Client: The target is an NADPH-dependent FMN reductase-like domain-containing protein from Bacteroidota.

Target sequence: MSEILIINGSARLNGDTQKYISRLMEGLDYQQINLLEHYFLPYHYDNRYPPEDQFEGFAKEMLYHKHIVFATPVYWYAMSGRMKNFFDRLTDWVTTKKEVGRNLKGKTVQLIAVGTDGDLPDGFITPFMRTATYLEMDFKRYQYFNSGNLITEDELTEIRKSFFSFMQD

Starting nanobody, numbered sequentially rather than by an antibody scheme: EVQLVESGGGVVQPGGSLRLSCAASGSIPRIDVMAWYRQAPGKQRELVALIYRKGTIWSADSVKGRFTISRVNAKDTVYLQMNSLRPEDTALYYCYMLIAERYYFIGYWGQGTLVTVSS

Backbone model:
């Protein structure tokens, strides 16, 4: 069983975000959730969702894995809408499903962001850091990929080494 | 190897002021985010404030108007000016920095500096 869970918020299964995940994770054992493949509603204050809502199913995957990787394209200077919807729904895990939120303690978090600009806008990382802090998870690292820039094999090797160094427990 | 060294903690009376500093040592190419966390005994660690390289700031509501984060990029140093201190500000304060490696940014933690606010 892999110890790595990637939560992918891309609007496309075969876009730049997925291409970068595939290159980074080549030859590694991991599990991936593509949020676009799952039906889940935005957060409701009454916590009522139709039976086909799939958000509760993500709890099992989050709890099983030691290392959580959020992967998102940069849409309008922020995480994708699907990733934001996922984050809004984390409310369930600190209200009606508190045992899930409590059992995230000590897991690591990495962020992968993919965009076309030279760097991430200021403020992009803050929601991930604050959410990790609130859930007592360890925000270890982030990586920004400019989809217009080629990455050499030597560069990829160094990136993988760093990515792995936070996952060797 | 990068090391973060905090200083400036101590004992102070309510209403007093302290200035924390934290410097990164080693081969430091660039630091994206510098931050201060705190953890009171028996409490969950909380993010107090952060500052991006270009100066964008976020701070917790509990410290807005009293604490000011700043950074000096040429010295790889972050500061936390803490004014109007209250007993609930008593905590171990940690420096945190997201430091550029060649292709990515890695978080580093300091060892912490103790702030005690008591009459």
């Amino acid at each position: 069983m892999s110890e790595i869970l990637i939560i992918n918020g891309s609007a496309r299964l075969n876009g730049d975000t997925q291409k970068y995940i595939s290159r980074l994770m080549e030859g590694l054992d991991y599990q991936q959730i593509n949020l676009l493949e799952h039906y889940f509603l935005p957060y409701h204050y009454d916590n009522r969702y139709p039976p086909e809502d799939q958000f509760e199913g993500f709890a099992k995957e989050m709890l099983y894995h030691k290392h959580i990787v959020f992967a998102t394209p940069v849409y309008w200077y922020a995480m994708s809408g699907r990733m934001k919807n996922f984050f809004d729904r984390l409310t369930d895990w600190v209200t009606t499903k508190k045992e899930v939120g409590r059992n995230l303690k000590g897991k690591t978090v990495q962020l992968i962001a993919v965009g076309t600009d030279g760097d991430l806008p200021d403020g992009f990382i803050t929601p991930f850091m604050r959410t990790a802090t609130y859930l007592e998870m360890d925000f270890k690292r982030y990586q920004y990929f400019n989809s217009g820039n080629l990455i050499t094999e030597d560069e990829l090797t160094e990136i993988r080494k760093s990515f792995f160094s936070f996952m060797q427990d | 190897e990068v090391q973060l060294v905090e200083s400036g903690g101590g004992v102070v009376q309510p209403g007093g002021s302290l200035r924390l500093s934290c410097a990164a040592s080693g081969s430091i190419p660039r630091i994206d985010v510098m931050a201060w966390y705190r953890q009171a005994p028996g409490k969950q660690r909380e993010l107090v404030a952060l500052i991006y390289r270009k100066g964008t700031i976020w701070s917790a509501d509990s410290v807005k108007g009293r604490f000011t984060i700043s950074r000096v990029n040429a010295k790889d140093t972050v500061y936390l000016q803490m004014n109007s201190l209250r007993p609930e500000d008593t905590a171990l304060y940690y420096c945190y920095m997201l430091i550029a490696e060649r292709y990515y940014f890695i978080g580093y933690w300091g060892q912490g500096t103790l702030v005690t606010v008591s009459s």

Consultant: Nothing here comes from an assay; every structure and every effect on binding is a model's prediction.

Client: What happens to binding in the nanobody's p.Thr56Leu variant?

Consultant: It is predicted to go down. Thr56, in CDR2, both rests against the target's Asp122 and hydrogen-bonds to it. Leucine keeps the contact but has no hydroxyl to offer the carboxylate, which probably explains the drop. The starting design remains the current lead.

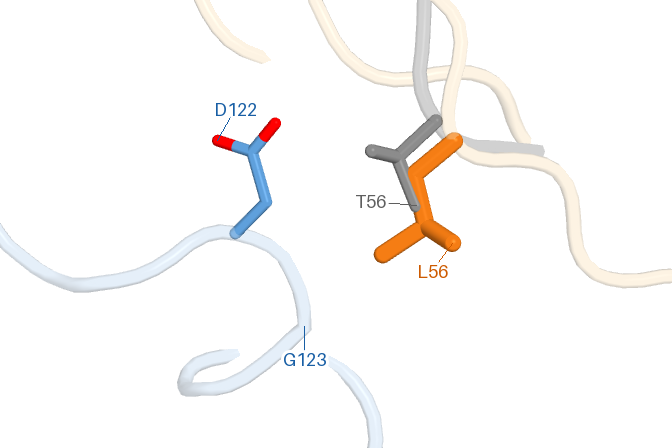
Close-up of p.Thr56Leu, with the old side chain gray, the new one orange, and target residues Asp122 and Gly123 blue. Dashes in these pictures mark polar contacts in a single prediction; the description keeps to bonds found in a majority of the models.

Client: Does p.Tyr52Leu strengthen or weaken the complex?

Consultant: It weakens the modelled complex. Tyr52, also in CDR2, lies against the target's Asp122 and Gly123, and hydrogen-bonds to the backbone of Gly123, Ile125 and Thr126 and to the Thr126 side chain. Leucine only grazes this site at the start of a helix, and seems too short and nonpolar for it.

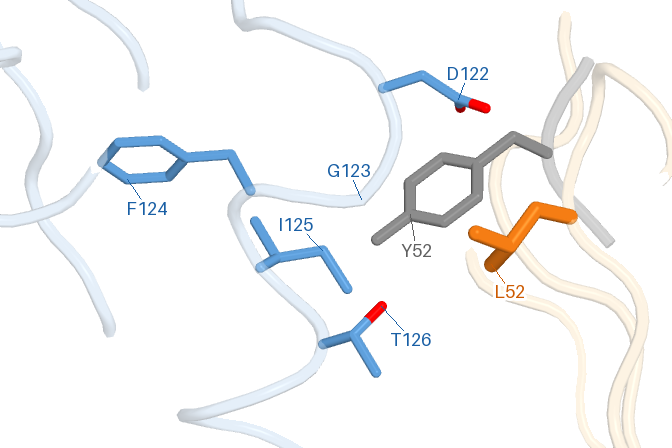
The p.Tyr52Leu mutation beside target residues Asp122 to Thr126.

Client: Imagine the current lead with only p.Tyr52Trp changed. How would its affinity compare?

Consultant: Its expected affinity is far lower. No reliable binding arrangement emerges, so there are no new contacts to read. Plausibly, the bulkier indole cannot stand in for tyrosine's hydroxyl.

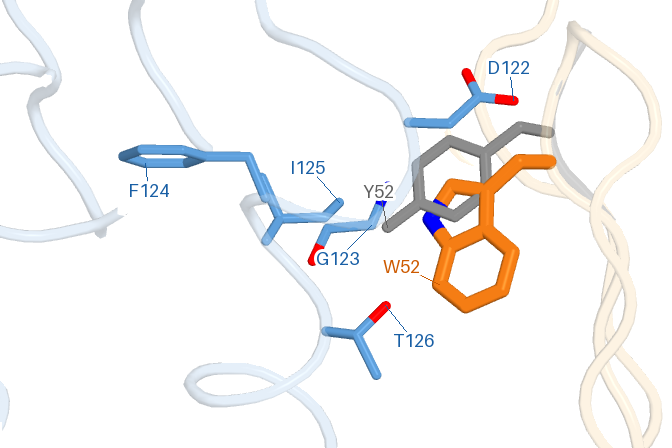
The p.Tyr52Trp mutation beside target residues Asp122 to Thr126.

Client: Tell me whether p.Lys54Tyr tends to improve or spoil binding.

Consultant: It is predicted to spoil it badly. Lys54, in CDR2, forms a salt bridge with the target's Asp119. Tyrosine hydrogen-bonds there instead and leans on the target's Asp122, while the binder's Leu50 loses touch with the target's Met129. A neutral ring may suit this acidic loop poorly, though the contacts don't explain so large a loss.

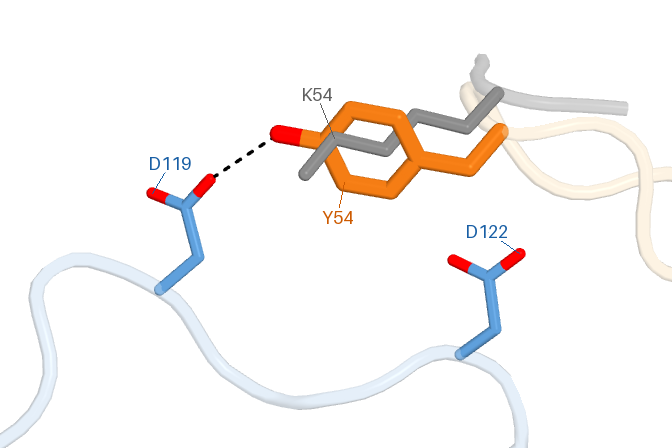
The p.Lys54Tyr mutation with target residues Asp119 and Asp122.

Client: What happens to binding with p.Tyr103Leu?

Consultant: It is expected to stay put, and the lead is unchanged. Tyr103, in CDR3, hydrogen-bonds through its backbone to the target's Gln143 and lies along the helix residues Glu155, Glu158 and Ile159. Leucine keeps all but the Glu158 contact, so the ring appears dispensable.

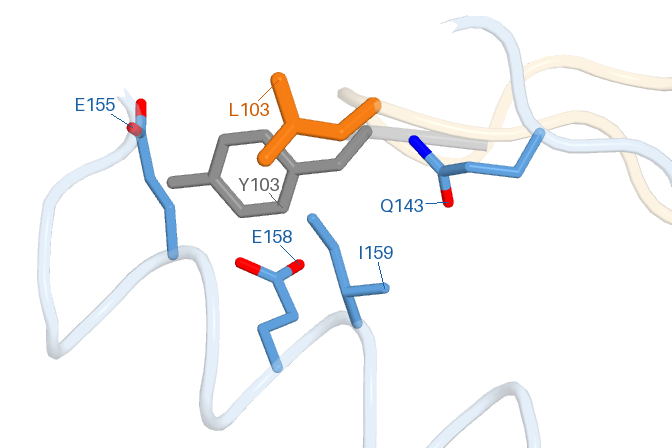
The p.Tyr103Leu mutation with target residues Gln143, Glu155, Glu158 and Ile159.

Client: Does p.Asp32Val strengthen or weaken the complex?

Consultant: It greatly weakens it in the prediction. Asp32, in CDR1, hydrogen-bonds to the target's Tyr142, which valine's side chain cannot do. That may be the cause, but the variant cannot be placed on the target with confidence.

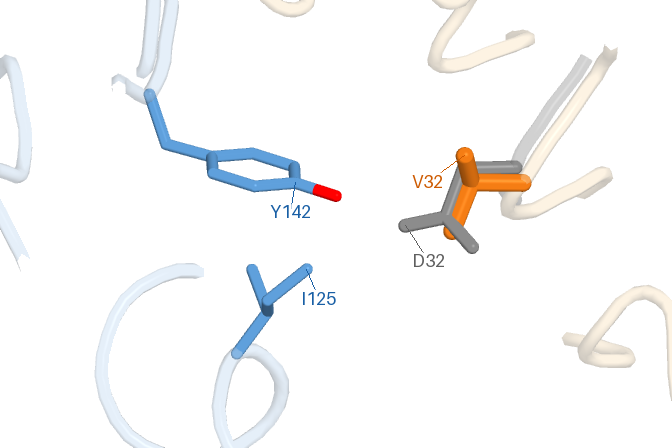
The p.Asp32Val mutation with target residues Ile125 and Tyr142.

Client: Suppose the only difference from the lead is p.Leu98Gln. How does affinity compare?

Consultant: Predicted affinity is much lower. Leu98, in CDR3, sits against the target's Phe139 and Tyr142, whereas glutamine touches only Tyr142. The binder's Tyr52 and Tyr96 also lose hydrogen bonds to the target backbone, at Ile125 and Phe139 respectively. A flexible polar amide probably suits this aromatic patch poorly.

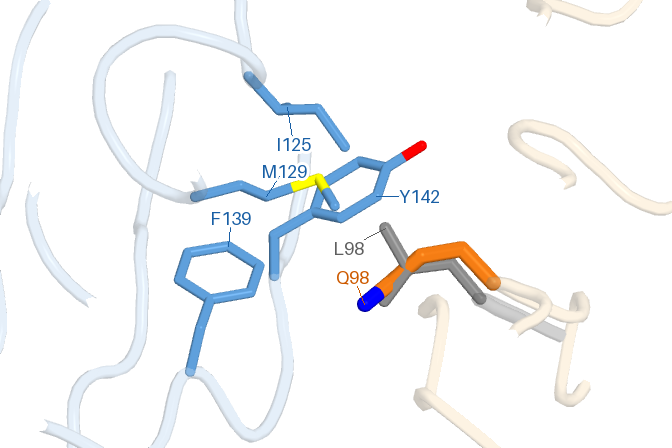
The p.Leu98Gln mutation with target residues Ile125, Met129, Phe139 and Tyr142.

Client: Does p.Leu98Tyr tend to improve or spoil binding?

Consultant: It improves predicted binding, and this variant becomes the current lead. Tyrosine keeps leucine's contacts with the target's Phe139 and Tyr142, reaches Met129, and hydrogen-bonds to the Phe139 backbone. The binder's Leu47 also meets the target's Met129, and its Leu50 and Trp58 meet the target's Thr126. The likely advantage is a polar bond added without sacrificing hydrophobic packing.

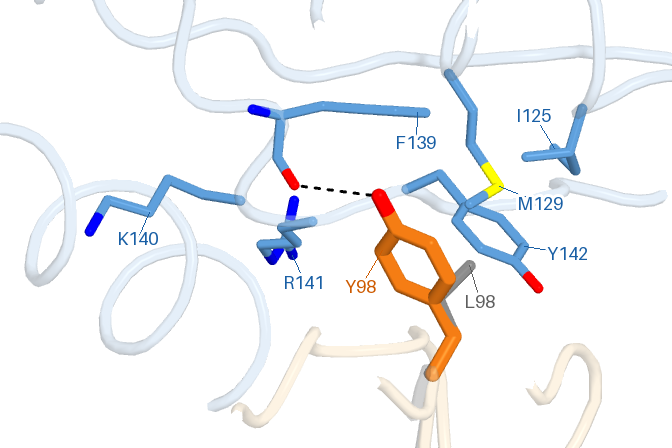
The p.Leu98Tyr mutation with target residues Ile125, Met129 and Phe139 to Tyr142.

Client: What happens to binding when p.Tyr52Ser is added to that lead?

Consultant: It is computed to fall sharply, leaving no trustworthy model of the complex. Serine has a hydroxyl, but presumably cannot carry it as far as the target backbone at Gly123, Ile125 and Thr126, or replace the ring's packing.

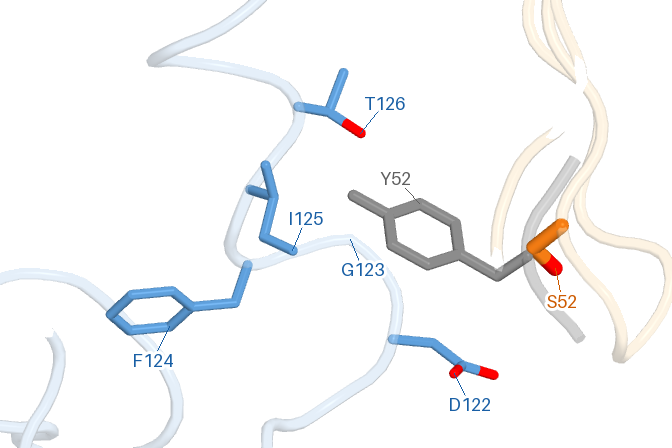
The p.Tyr52Ser mutation beside target residues Asp122 to Thr126.

Client: Does p.Asp32Lys strengthen or weaken the complex?

Consultant: It is predicted to weaken it. Lysine gives up the hydrogen bond to the target's Tyr142 for a salt bridge with Asp119 and a hydrogen bond to the Leu120 backbone. Packing shifts elsewhere too, with the binder's Leu47 and Trp58 losing their recently gained contacts while others form. The new interactions apparently do not repay the old ones.

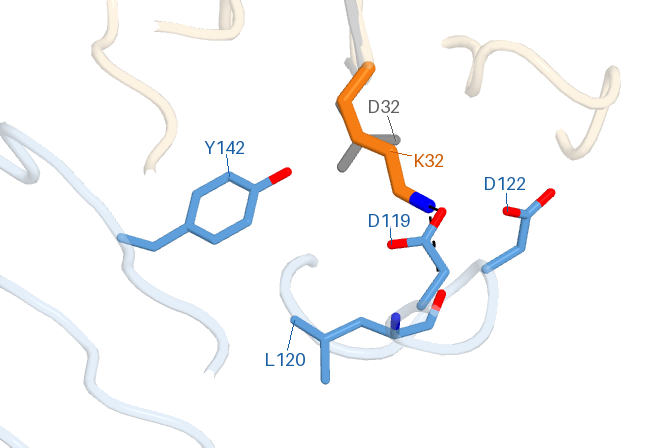
The p.Asp32Lys mutation with target residues Asp119, Leu120, Asp122 and Tyr142.

Client: Imagine p.Tyr52Trp again, now on the lead carrying Tyr98. How would affinity compare?

Consultant: It is again predicted to be far lower. This time tryptophan settles against the target's Asp122, Gly123 and Ile125, but makes none of tyrosine's hydrogen bonds. Taken with leucine and serine, this suggests the site needs the ring and the hydroxyl together.

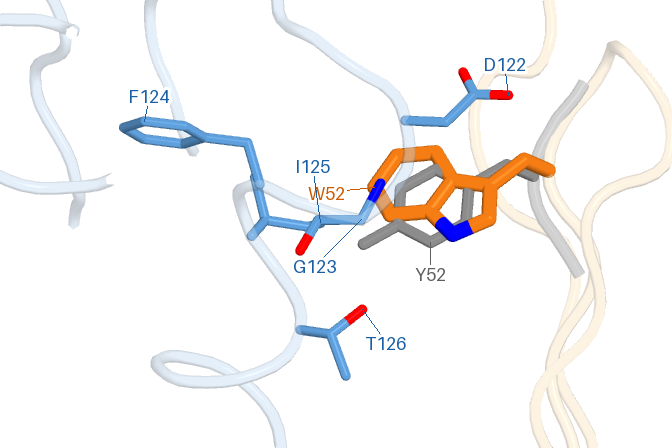
The p.Tyr52Trp mutation with target residues Asp122, Gly123, Phe124, Ile125 and Thr126.

Client: Tell me whether p.Phe105Met tends to improve or spoil binding.

Consultant: It is expected to improve it, and Met105 joins Tyr98 in the current lead. At this CDR3 position, both residues pair backbone to backbone with the target's Tyr142 and pack against it. Flexible methionine may fit more comfortably, but the unchanged contacts don't explain the gain.

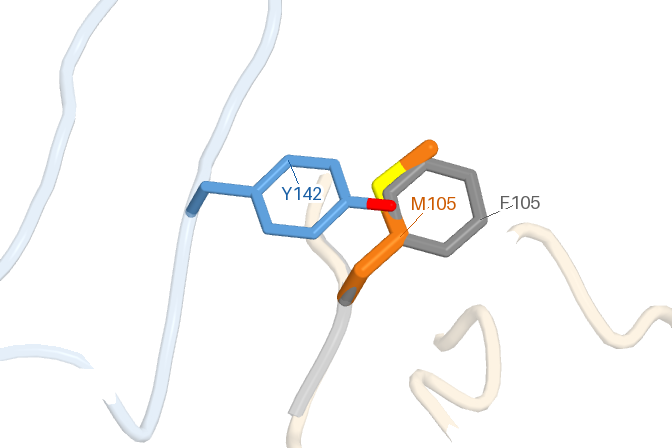
The p.Phe105Met mutation with target residue Tyr142.

Client: What happens to binding in the p.Tyr104Leu variant?

Consultant: Predicted binding drops steeply. In the lead, CDR3's Tyr104 lies between the target's strand residues Arg141 and Gln143 and its helix residues Ile159 and Ser162. Leucine may be unable to fill that space as a flat ring does, although there is no dependable structure to show it.

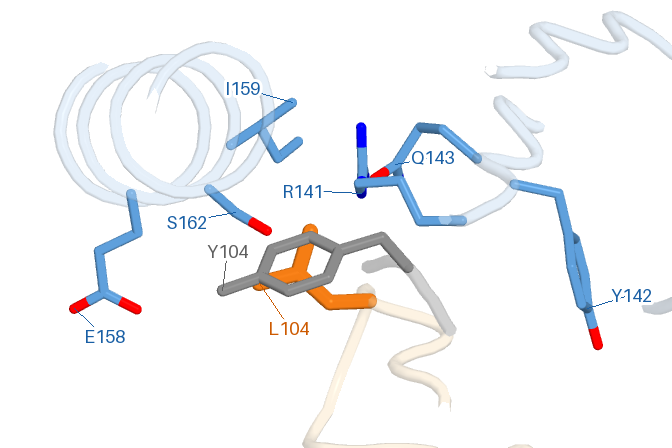
The p.Tyr104Leu mutation with target residues Arg141 to Gln143, Glu158, Ile159 and Ser162.

Client: Does p.Lys54Arg strengthen or weaken the complex?

Consultant: Neither, by prediction, so the lead keeps lysine. The binder's Lys54 has no salt bridge in this lead and only brushes the target's Asp122. Arginine bridges to both Asp119 and Asp122, but the cost of taking water away from those charges may cancel the benefit.

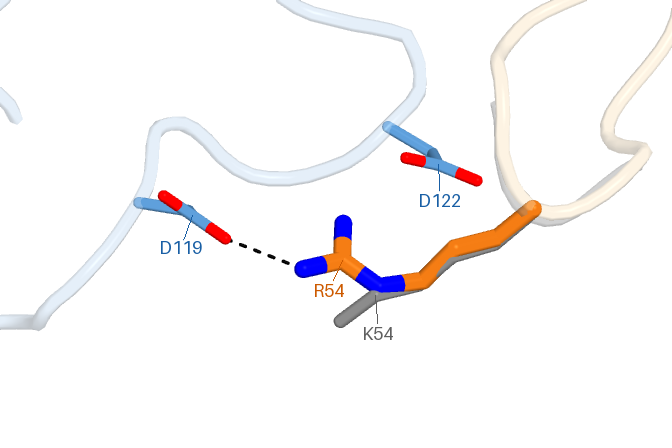
The p.Lys54Arg mutation with target residues Asp119 and Asp122.

Client: Picture the lead altered only by p.Tyr104Phe. How does its affinity compare?

Consultant: Computed affinity is higher, making this the current lead. Phenylalanine retains the contacts with the target's Arg141, Gln143, Ile159 and Ser162, and adds Phe163. Tyrosine's hydroxyl has no hydrogen-bond partner on the target here, so removing it probably lets the ring settle into nonpolar surroundings.

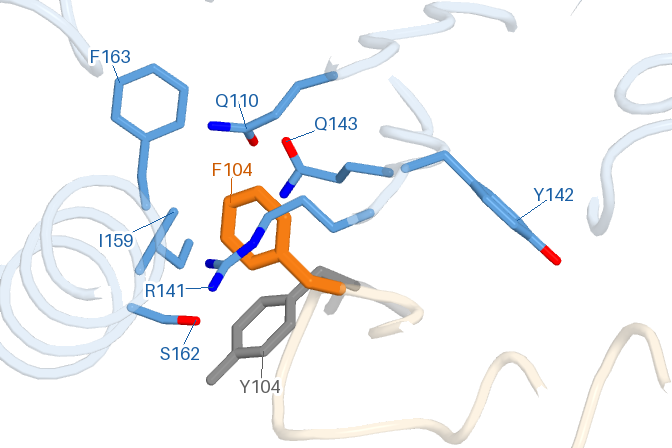
The p.Tyr104Phe mutation with target residues including Arg141, Gln143, Ile159, Ser162 and Phe163.

Client: Does p.Thr56Asn tend to improve or spoil binding?

Consultant: It spoils modelled binding severely, so threonine stays. Asparagine still touches the target's Asp122 but, like leucine, loses the hydrogen bond. Polarity alone seems insufficient without threonine's geometry, though that hardly accounts for the size of the drop.

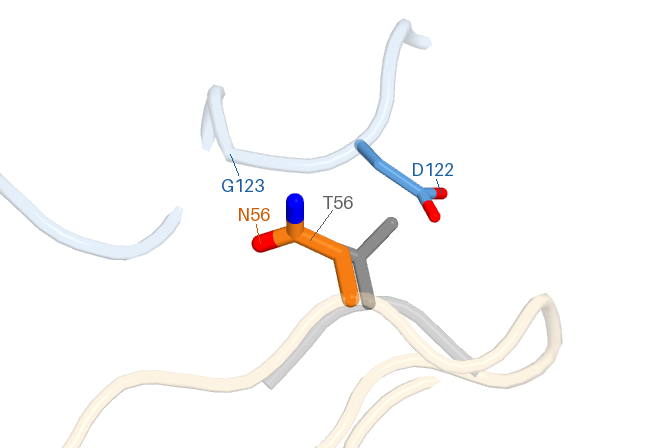
The p.Thr56Asn mutation with target residues Asp122 and Gly123.

Client: Which design comes out best overall?

Consultant: The one carrying p.Leu98Tyr, p.Tyr104Phe and p.Phe105Met. It is predicted to bind far better than the starting nanobody, and its interface is modelled with confidence.

Final sequence: EVQLVESGGGVVQPGGSLRLSCAASGSIPRIDVMAWYRQAPGKQRELVALIYRKGTIWSADSVKGRFTISRVNAKDTVYLQMNSLRPEDTALYYCYMYIAERYFMIGYWGQGTLVTVSS

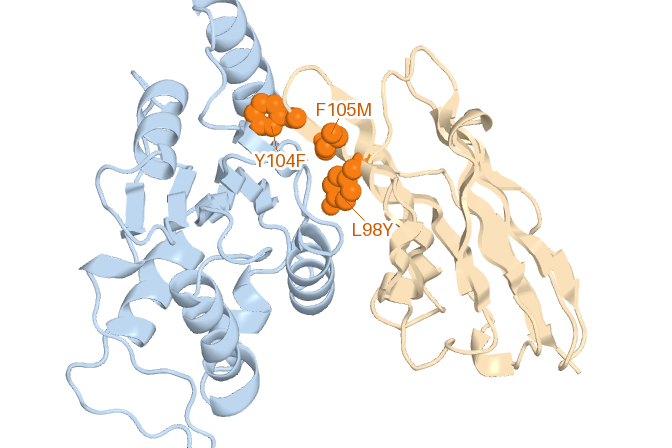
The whole final complex, with the target pale blue, the binder pale orange, and the side chains that differ from the start as orange spheres.

Client: What does this target want from a binder?

Consultant: The predictions favor a CDR3 that pairs its backbone with the target's Lys140 and Tyr142 and fills the surfaces alongside. On the binder, that means tyrosine at 98, to pack and hydrogen-bond at once, an aromatic ring at 104, preferably phenylalanine, and methionine over phenylalanine at 105.

They also favor keeping the binder's polar anchors: Tyr52 at the target's Gly123 to Thr126 turn, Thr56 at its Asp122, and Asp32 at its Tyr142. There is more freedom at binder position 103, which accepts leucine, and at 54, where lysine and arginine fare alike.

The changes to avoid in the binder are leucine, serine or tryptophan at 52, leucine or asparagine at 56, valine or lysine at 32, tyrosine at 54, glutamine at 98 and leucine at 104. Extra salt bridges to the target's acidic loop are not, by themselves, a sign of better predicted binding.